# Fitting a nanobody to a bacterial rhodanese domain protein

How can a binder cover greasy side chains without stranding the polar groups beside them? That is the problem on this bacterial rhodanese domain-containing protein, where leucines from a helix, a strand and a loop lie among acidic and amide side chains. Burying carbon is favorable, but polar groups that lose water need new partners.

Target sequence: MHTIISRDQLKTLLNRSEELVLVNSLSTEEFEHEHIPGSINIPADEIERLASSLLKEDDLIVVYSSSPRCMISAVAADKLTTIGYENVLRFSGGITEWEAAGFPVEQGYSARGKAA

Starting nanobody: QVQLQESGGGLVQAGGSLRLSCAASERSIRFLTVGWFRQAPGREREFLAQIIPLFGETYYAESVKDRTTISRDNAKNTVYLEMNNLNADDTGIYFCAAAHINKDIRSGENAYWGQGTQVTVSS

In silico complex, binder last:
């Protein structure tokens, strides 16, 4: 249903400046607490409602969630595939594995000037 | 919709090599699996090789693995097949196919196909 990529593969794609959309599938509160730089937030339970306004059908999409044991990104990736997105990858290691490697994270809402 | 056009077929001497190109248009192959198949007269179409997007992982049918190389050039939107040590059993129509990363190109059902190019191996 969806292809899984490793942390190092994701880092490689980002270092190559590949044209991809990195989707954090957690709640907005969890996204604002921390996320991988350059992510957008589409909570898994809002994908059917929000995907068409945020994603193009031919985008390379990488979806992640909190940790290797968290299945939220698998649900999100399957939903995206079901509604017609054909280039969906899952980074199953999530933000926990990303941080464990010493890679940077961001906090707060993605828009500049957002209050607390 | 991607359009695929094979070239490089023709008459080849036994023991020689083939070098085929699959040029894509209308859509980039950057995020597509691209593969090569062939169909000998009276036989079913068979898988030869594929190359996965992003990291360039390659897979080959066991029967041709030792003499076949698939490669891609995303800048030219083209995938190549090289096969050495040709023999009469290599005669057939060679097809390029592409599929999205989440689809199984080897089944053929979810693939975009080229028109094919004839390769004839003579003694």
């Amino acid at each position: 249903m969806h292809t899984i990529i490793s942390r190092d593969q994701l880092k490689t794609l980002l270092n190559r400046s590949e044209e991809l959309v990195l989707v954090n599938s957690l709640s907005t509160e969890e996204f604002e607490h921390e996320h991988i730089p350059g992510s957008i937030n589409i909570p898994a339970d809002e994908i059917e409602r929000l995907a068409s306004s945020l994603l193009k059908e031919d985008d390379l999409i990488v979806v992640y969630s909190s940790s290797p044991r968290c299945m939220i990104s698998a649900v999100a990736a399957d939903k995206l595939t079901t509604i017609g997105y054909e280039n969906v990858l899952r980074f199953s290691g999530g933000i926990t594995e990303w941080e464990a490697a010493g890679f940077p994270v961001e906090q707060g809402y993605s828009a500049r000037g957002k209050a607390a | 919709q991607v359009q695929l056009q094979e070239s490089g077929g023709g008459l080849v001497q036994a023991g020689g090599s083939l070098r085929l190109s699959c040029a894509a248009s209308e859509r980039s192959i950057r995020f597509l699996t691209v593969g090569w198949f062939r169909q000998a007269p009276g036989r079913e179409r068979e898988f030869l090789a594929q190359i996965i997007p992003l990291f360039g992982e390659t897979y080959y049918a066991e029967s041709v693995k030792d003499r076949t190389t698939i490669s891609r050039d995303n800048a030219k939107n083209t995938v190549y097949l090289e096969m050495n040590n040709l023999n009469a059993d290599d005669t057939g129509i060679y097809f390029c196919a592409a599929a999205h990363i989440n689809k199984d190109i080897r089944s053929g059902e979810n693939a975009y196909w080229g028109q094919g190019t004839q390769v004839t191996v003579s003694s």

All structures and binding outcomes here are computed predictions, not laboratory measurements. Numbering runs sequentially along each chain, without an antibody scheme. Every change is in the nanobody's binding loops, CDR1 to CDR3, and each trial is made on, and compared with, the best design so far.

## Trial 1

Problem: What does I101F do in CDR3?

Solution: It is predicted to diminish binding. The binder's I101 rests against target N87 and L89, whereas the variant cannot be placed reliably. A rigid ring may fit poorly with the loops as they stand, so isoleucine stays.

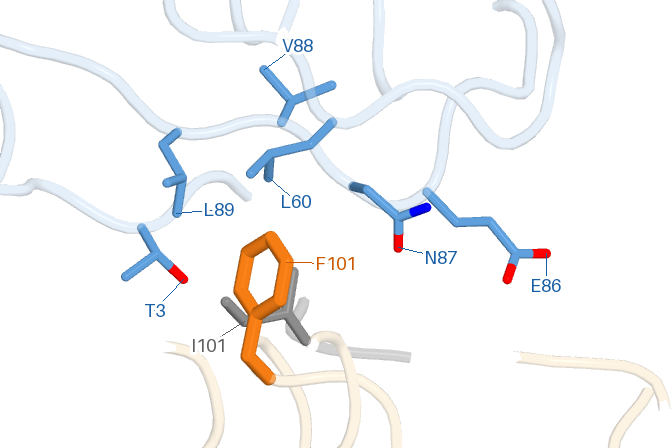
I101F near target N87 and L89, with the old side chain gray, the new one orange and target residues blue. Throughout, dashed lines are the polar contacts of just the one model drawn; the description keeps to bonds found in a majority of the models.

## Trial 2

Problem: How does F31Y in CDR1 fare?

Solution: Predicted binding is essentially unchanged. Both rings lie against target L60, and the added hydroxyl finds no steady partner, which may explain the lack of gain. The starting design is retained.

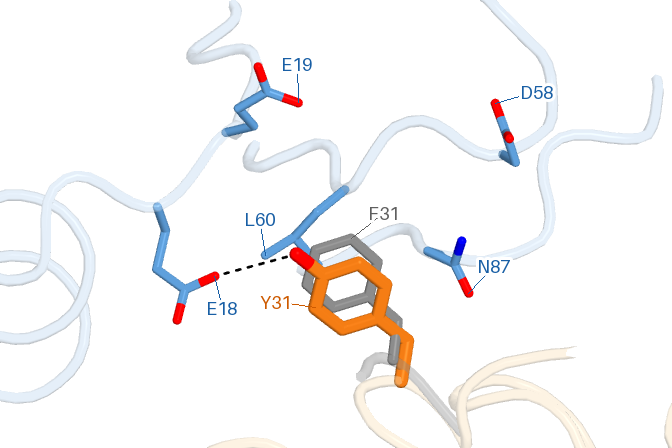
F31Y with target D58, L60 and N87.

## Trial 3

Problem: What follows from I101Y in CDR3?

Solution: The change is predicted to diminish binding sharply. No dependable arrangement replaces the isoleucine's contacts with target N87 and L89. In this setting the ring may again be awkward, and its hydroxyl costly to bury. The change is dropped.

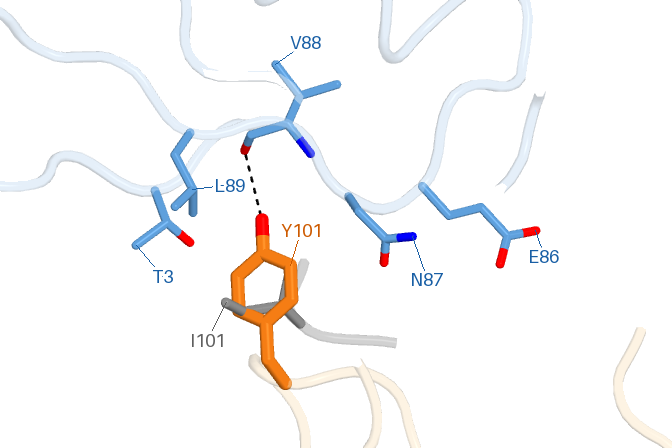
I101Y with target N87, V88 and L89.

## Trial 4

Problem: What is the effect of R30Q in CDR1?

Solution: Glutamine is predicted to diminish binding and is rejected. The binder's R30 only brushes target E18 and E19, yet without it the complex becomes uncertain. Its positive charge may attract these acids even without close contact.

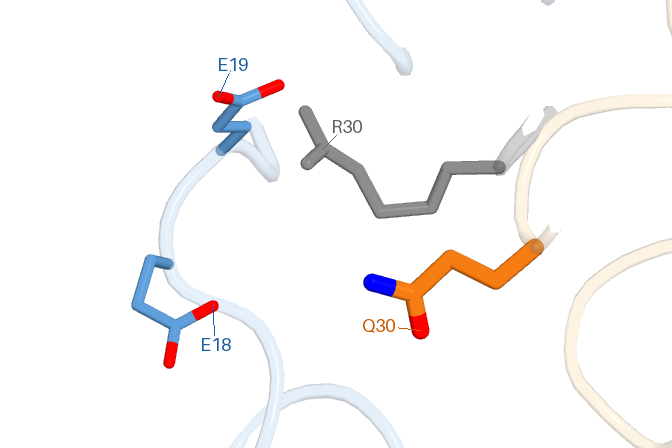
R30Q beside target E18 and E19.

## Trial 5

Problem: What happens with N102Y in CDR3?

Solution: Predicted binding diminishes, so asparagine remains. The binder's N102 hydrogen-bonds to target T3 and the backbone of E86, while the variant has no trustworthy placement. Tyrosine may be too bulky for this polar edge.

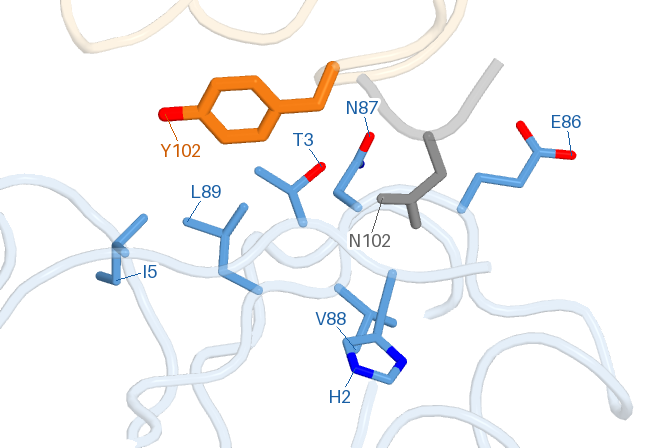
N102Y laid onto the earlier design's pose, near target T3 and E86.

## Trial 6

Problem: How does R27T/F31E/H100R/I101N, spanning CDR1 and CDR3, perform?

Solution: The set is predicted to diminish binding greatly and is discarded. Beforehand, binder R27 grazes target D58 and N87, F31 covers L60, H100 hydrogen-bonds to E86 and N87, and I101 meets N87 and L89. Afterwards the docking is unresolved. Offering polar groups to leucines is a plausible cost, but no change is isolated.

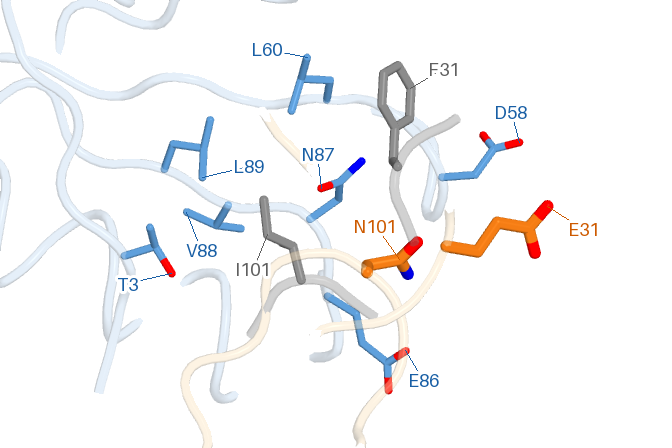
I101N and F31E with target D58, L60, N87 and L89.

## Trial 7

Problem: What comes of F31L/L54Y/H100N/N102S, across all three loops?

Solution: A steep drop in binding is predicted, and the set is not kept. The binder's L54 normally touches target L13 and L60 and makes a backbone hydrogen bond to R16. F31 also meets L60, while H100 and N102 bond around E86. With all these altered and no reliable complex, blame cannot be assigned.

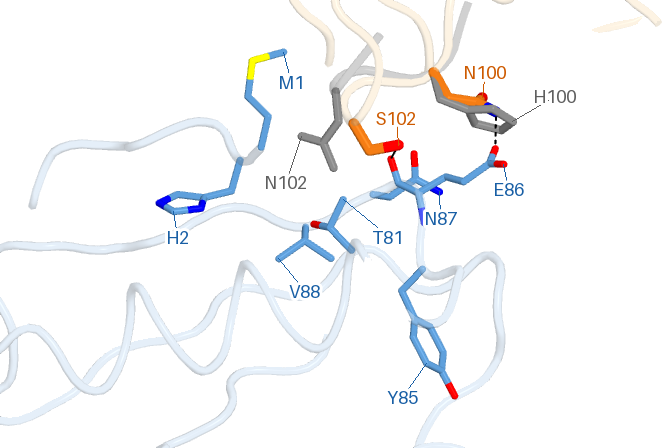
N102S and H100N with target E86, N87 and V88.

## Trial 8

Problem: What does R27N/L54Y/F55E/I101W do across the three loops?

Solution: Together the changes are predicted to diminish binding severely. The binder's F55 lies along target Q9, T12 and L13, with L54 also on L13 and I101 on L89; R27 is peripheral. The variant's position is uncertain. A charge facing the helix or an oversized tryptophan could each contribute. None is carried forward.

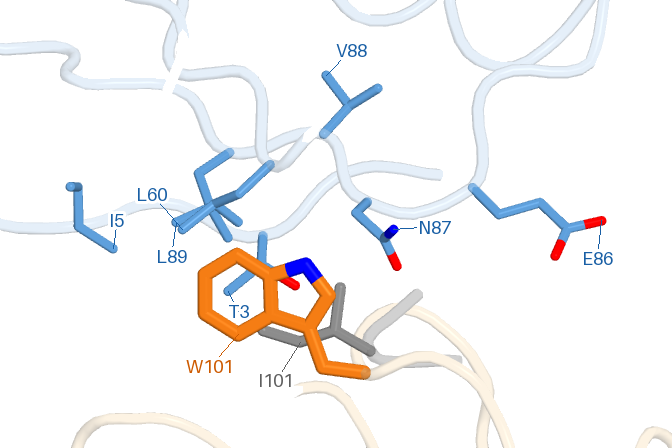
I101W laid onto the earlier design's pose, near target N87 and L89.

## Trial 9

Problem: How does R30V in CDR1 compare?

Solution: Valine is predicted to diminish binding strongly, so arginine stays. The light contact with target E18 and E19 gives way to an ill-defined complex. Valine offers these acids neither charge nor hydrogen bonds, and its branching may also disturb the loop.

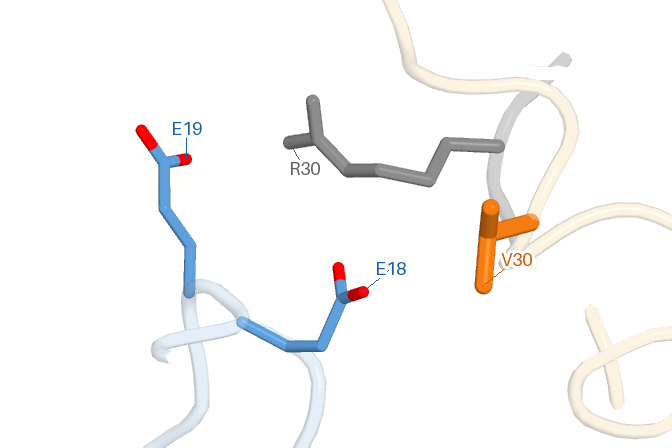
R30V beside target E18 and E19.

## Trial 10

Problem: What about R30N in CDR1?

Solution: This change is predicted to diminish binding and is set aside. The model cannot settle on a placement near target E18 and E19. Both amides cost less than valine, suggesting that polarity helps but cannot replace arginine's charge and reach.

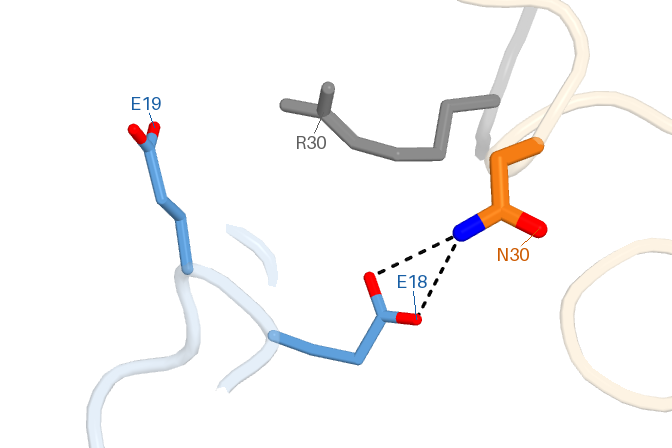
R30N beside target E18 and E19.

## Trial 11

Problem: What results from L54V in CDR2?

Solution: Predicted binding diminishes dramatically, and leucine is kept. The binder's L54 spans target L13 and L60, whereas the valine variant docks unreliably. Valine is also hydrophobic but shorter, so it probably cannot reach across this patch.

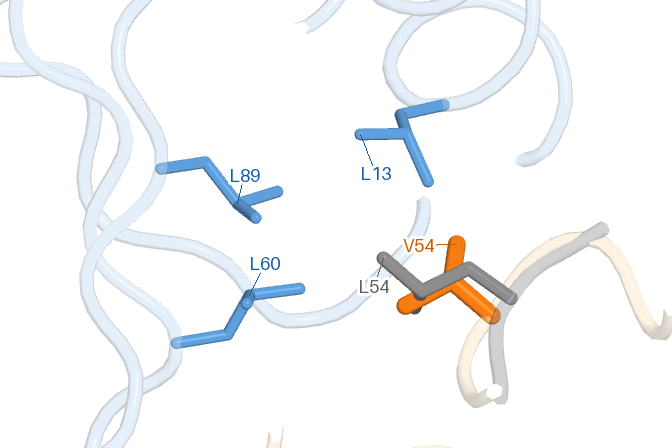
L54V with target L13, L60 and L89.

## Trial 12

Problem: How does F31H/L54Y/I101Y/N102S, across all three loops, fare?

Solution: The combination is predicted to boost binding and becomes the best design so far. Binder H31 keeps the phenylalanine's contact with target L60, adds one with N87 and hydrogen-bonds to the backbone of D58. Binder Y54 meets L60 and L89 instead of L13 and L60, retaining the backbone bond to R16. Binder Y101 still covers N87 and L89 and bonds to the backbone of V88. Binder S102 gives up the asparagine's bonds and has no lasting contact.

Unchanged binder residues shift too. R30 bonds to the backbone of target E19, F55 trades T12 for I5, and H100 exchanges its side-chain bond and close contact with E86 for a bond to that residue's backbone.

No single change can take the credit. Since I101Y alone fares badly, its effect evidently depends on its companions; perhaps the smaller S102 gives the ring room.

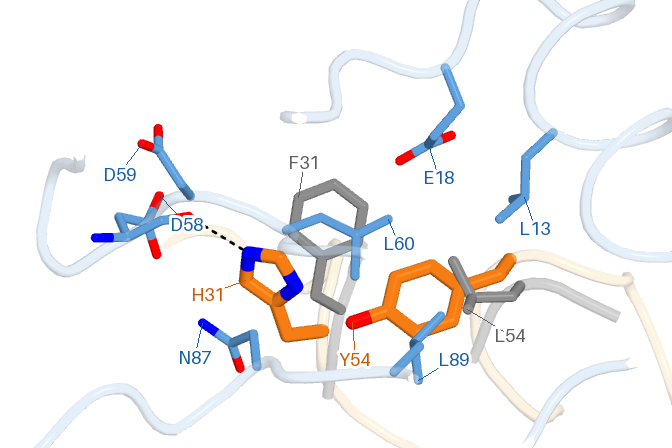
L54Y and F31H with target L13, D58, L60, N87 and L89.

## Trial 13

Problem: What does H31Y do in CDR1?

Solution: It is predicted to diminish binding heavily, so histidine stays. Binder H31 bonds to the backbone of target D58 while nestling against L60 and N87; the variant has no clear placement. Tyrosine is tolerated here in the starting design, so the revised interface probably depends on histidine's compact, hydrogen-bonding ring.

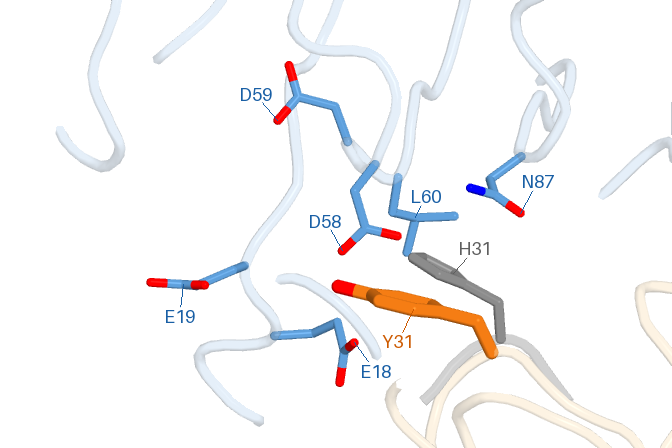
H31Y laid onto the earlier design's pose, near target D58, L60 and N87.

## Trial 14

Problem: What is the outcome of R30Q/Y54Q/F55W/G56Q in CDR1 and CDR2?

Solution: Binding is predicted to diminish by a wide margin, and the set is rejected. Beforehand, binder R30 forms a salt bridge with target E18, Y54 covers L60 and L89, F55 meets I5, Q9 and L13, and G56 skims R16. No credible complex emerges afterwards. Lost charge, lost hydrophobic cover and added bulk are all possible causes.

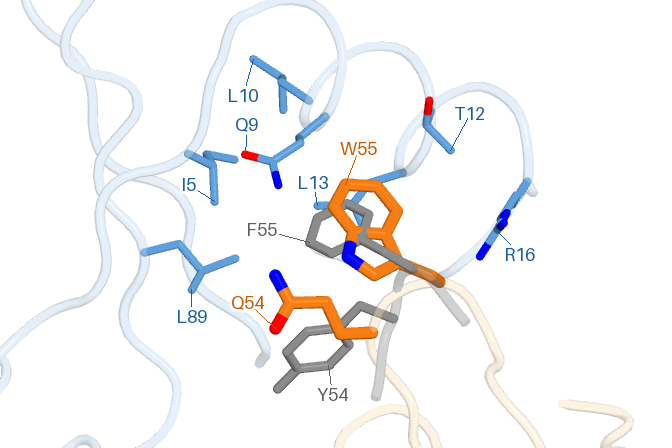
F55W and Y54Q with target Q9, L13, R16 and L89.

## Trial 15

Problem: What follows from Y101F in CDR3?

Solution: Phenylalanine is predicted to boost binding and is carried forward. The ring still rests against target N87 and L89, though the bond to the backbone of V88 disappears. That bond may not repay the cost of stripping water from the hydroxyl. The residue that hurts in trial 1 thus helps among different neighbors.

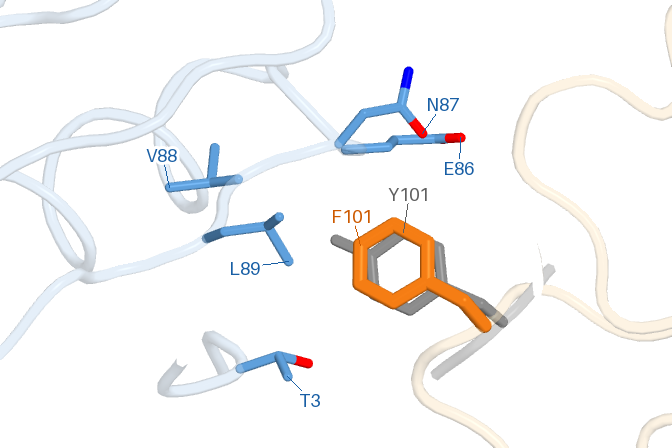
Y101F with target N87, V88 and L89.

## Trial 16

Problem: How does H31Y/Y54L/H100A/S107P, across all three loops, perform?

Solution: A large loss of binding is predicted, so the set is dropped. It removes binder H31, bonded to target D58, and H100, bonded to E86 and N87, and shrinks Y54, which covers L13, L60 and L89. Binder S107 has no persistent contact. The resulting complex is uncertain. H31Y is already costly alone, but the other contributions cannot be separated.

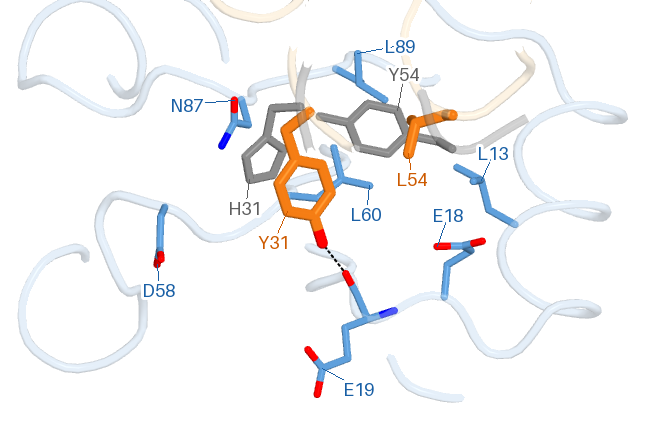
Y54L and H31Y with target L13, D58, L60 and L89.

## Trial 17

Problem: What happens with H100Y in CDR3?

Solution: Tyrosine is predicted to diminish binding drastically and is not adopted. Binder H100 leans against target E86 and hydrogen-bonds to its backbone and to N87. The variant lacks a dependable placement, perhaps because the longer ring cannot reproduce that geometry.

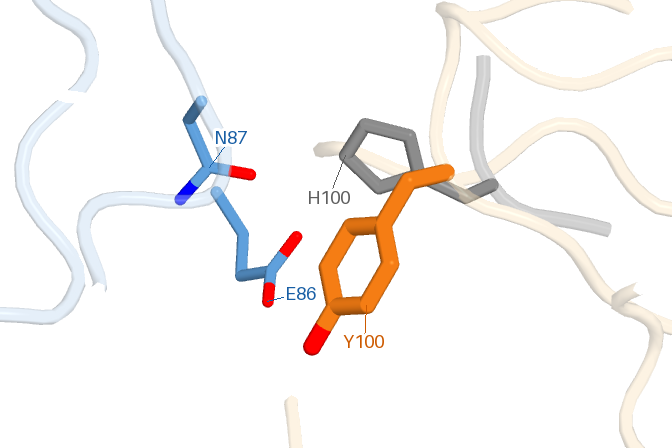
H100Y with target E86 and N87.

## Trial 18

Problem: What is the effect of F55L in CDR2?

Solution: Leucine is predicted to boost binding and is kept. It retains contact with target Q9 and L13 while trading I5 for T12. Binder E57 gains a hydrogen bond to Q9, and Y54 loses its backbone bond to R16. A smaller hydrophobic side chain may let the loop sit better along the helix.

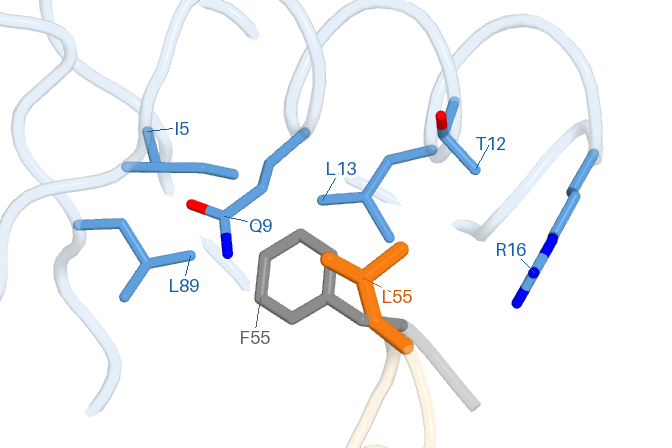
F55L with target I5, Q9, T12 and L13.

## The resulting design

The best design overall carries F31H/L54Y/F55L/I101F/N102S. It is predicted to bind far better than the start, with a confidently modelled interface.

Final nanobody: QVQLQESGGGLVQAGGSLRLSCAASERSIRHLTVGWFRQAPGREREFLAQIIPYLGETYYAESVKDRTTISRDNAKNTVYLEMNNLNADDTGIYFCAAAHFSKDIRSGENAYWGQGTQVTVSS

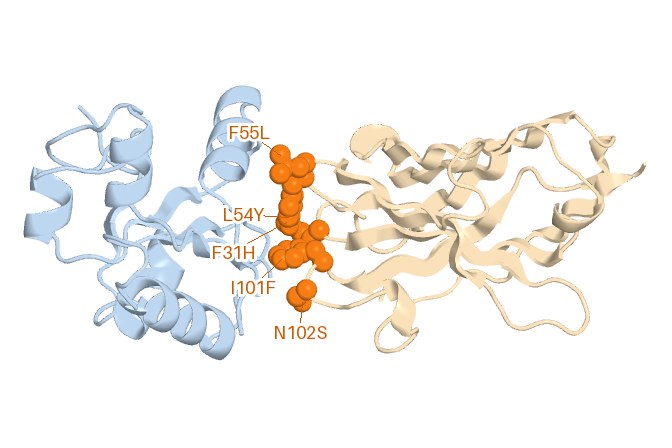
The whole final complex, with the target pale blue, the binder pale orange and side chains that differ from the start as orange spheres.

## What this target wants

At the acidic loops, the predictions favor a long positive side chain and compact hydrogen-bonding rings. Binder R30 ends up salt-bridged to target D58 and bonded to the backbones of E19 and D58. Binder H31 bonds to D58 and N87 while covering L60, and H100 bonds to N87 and the backbone of E86.

Over the leucines, they favor well-sized hydrophobic groups: binder Y54 on target L60, L55 along Q9, T12 and L13, and F101 against T3, N87 and L89. Binder E57 adds a polar link to Q9. The ring at 101 is favored only alongside the other changes.

The predictions argue against neutralizing binder position 30, shortening 54 to valine, replacing either interface histidine with tyrosine, or putting tyrosine at 102.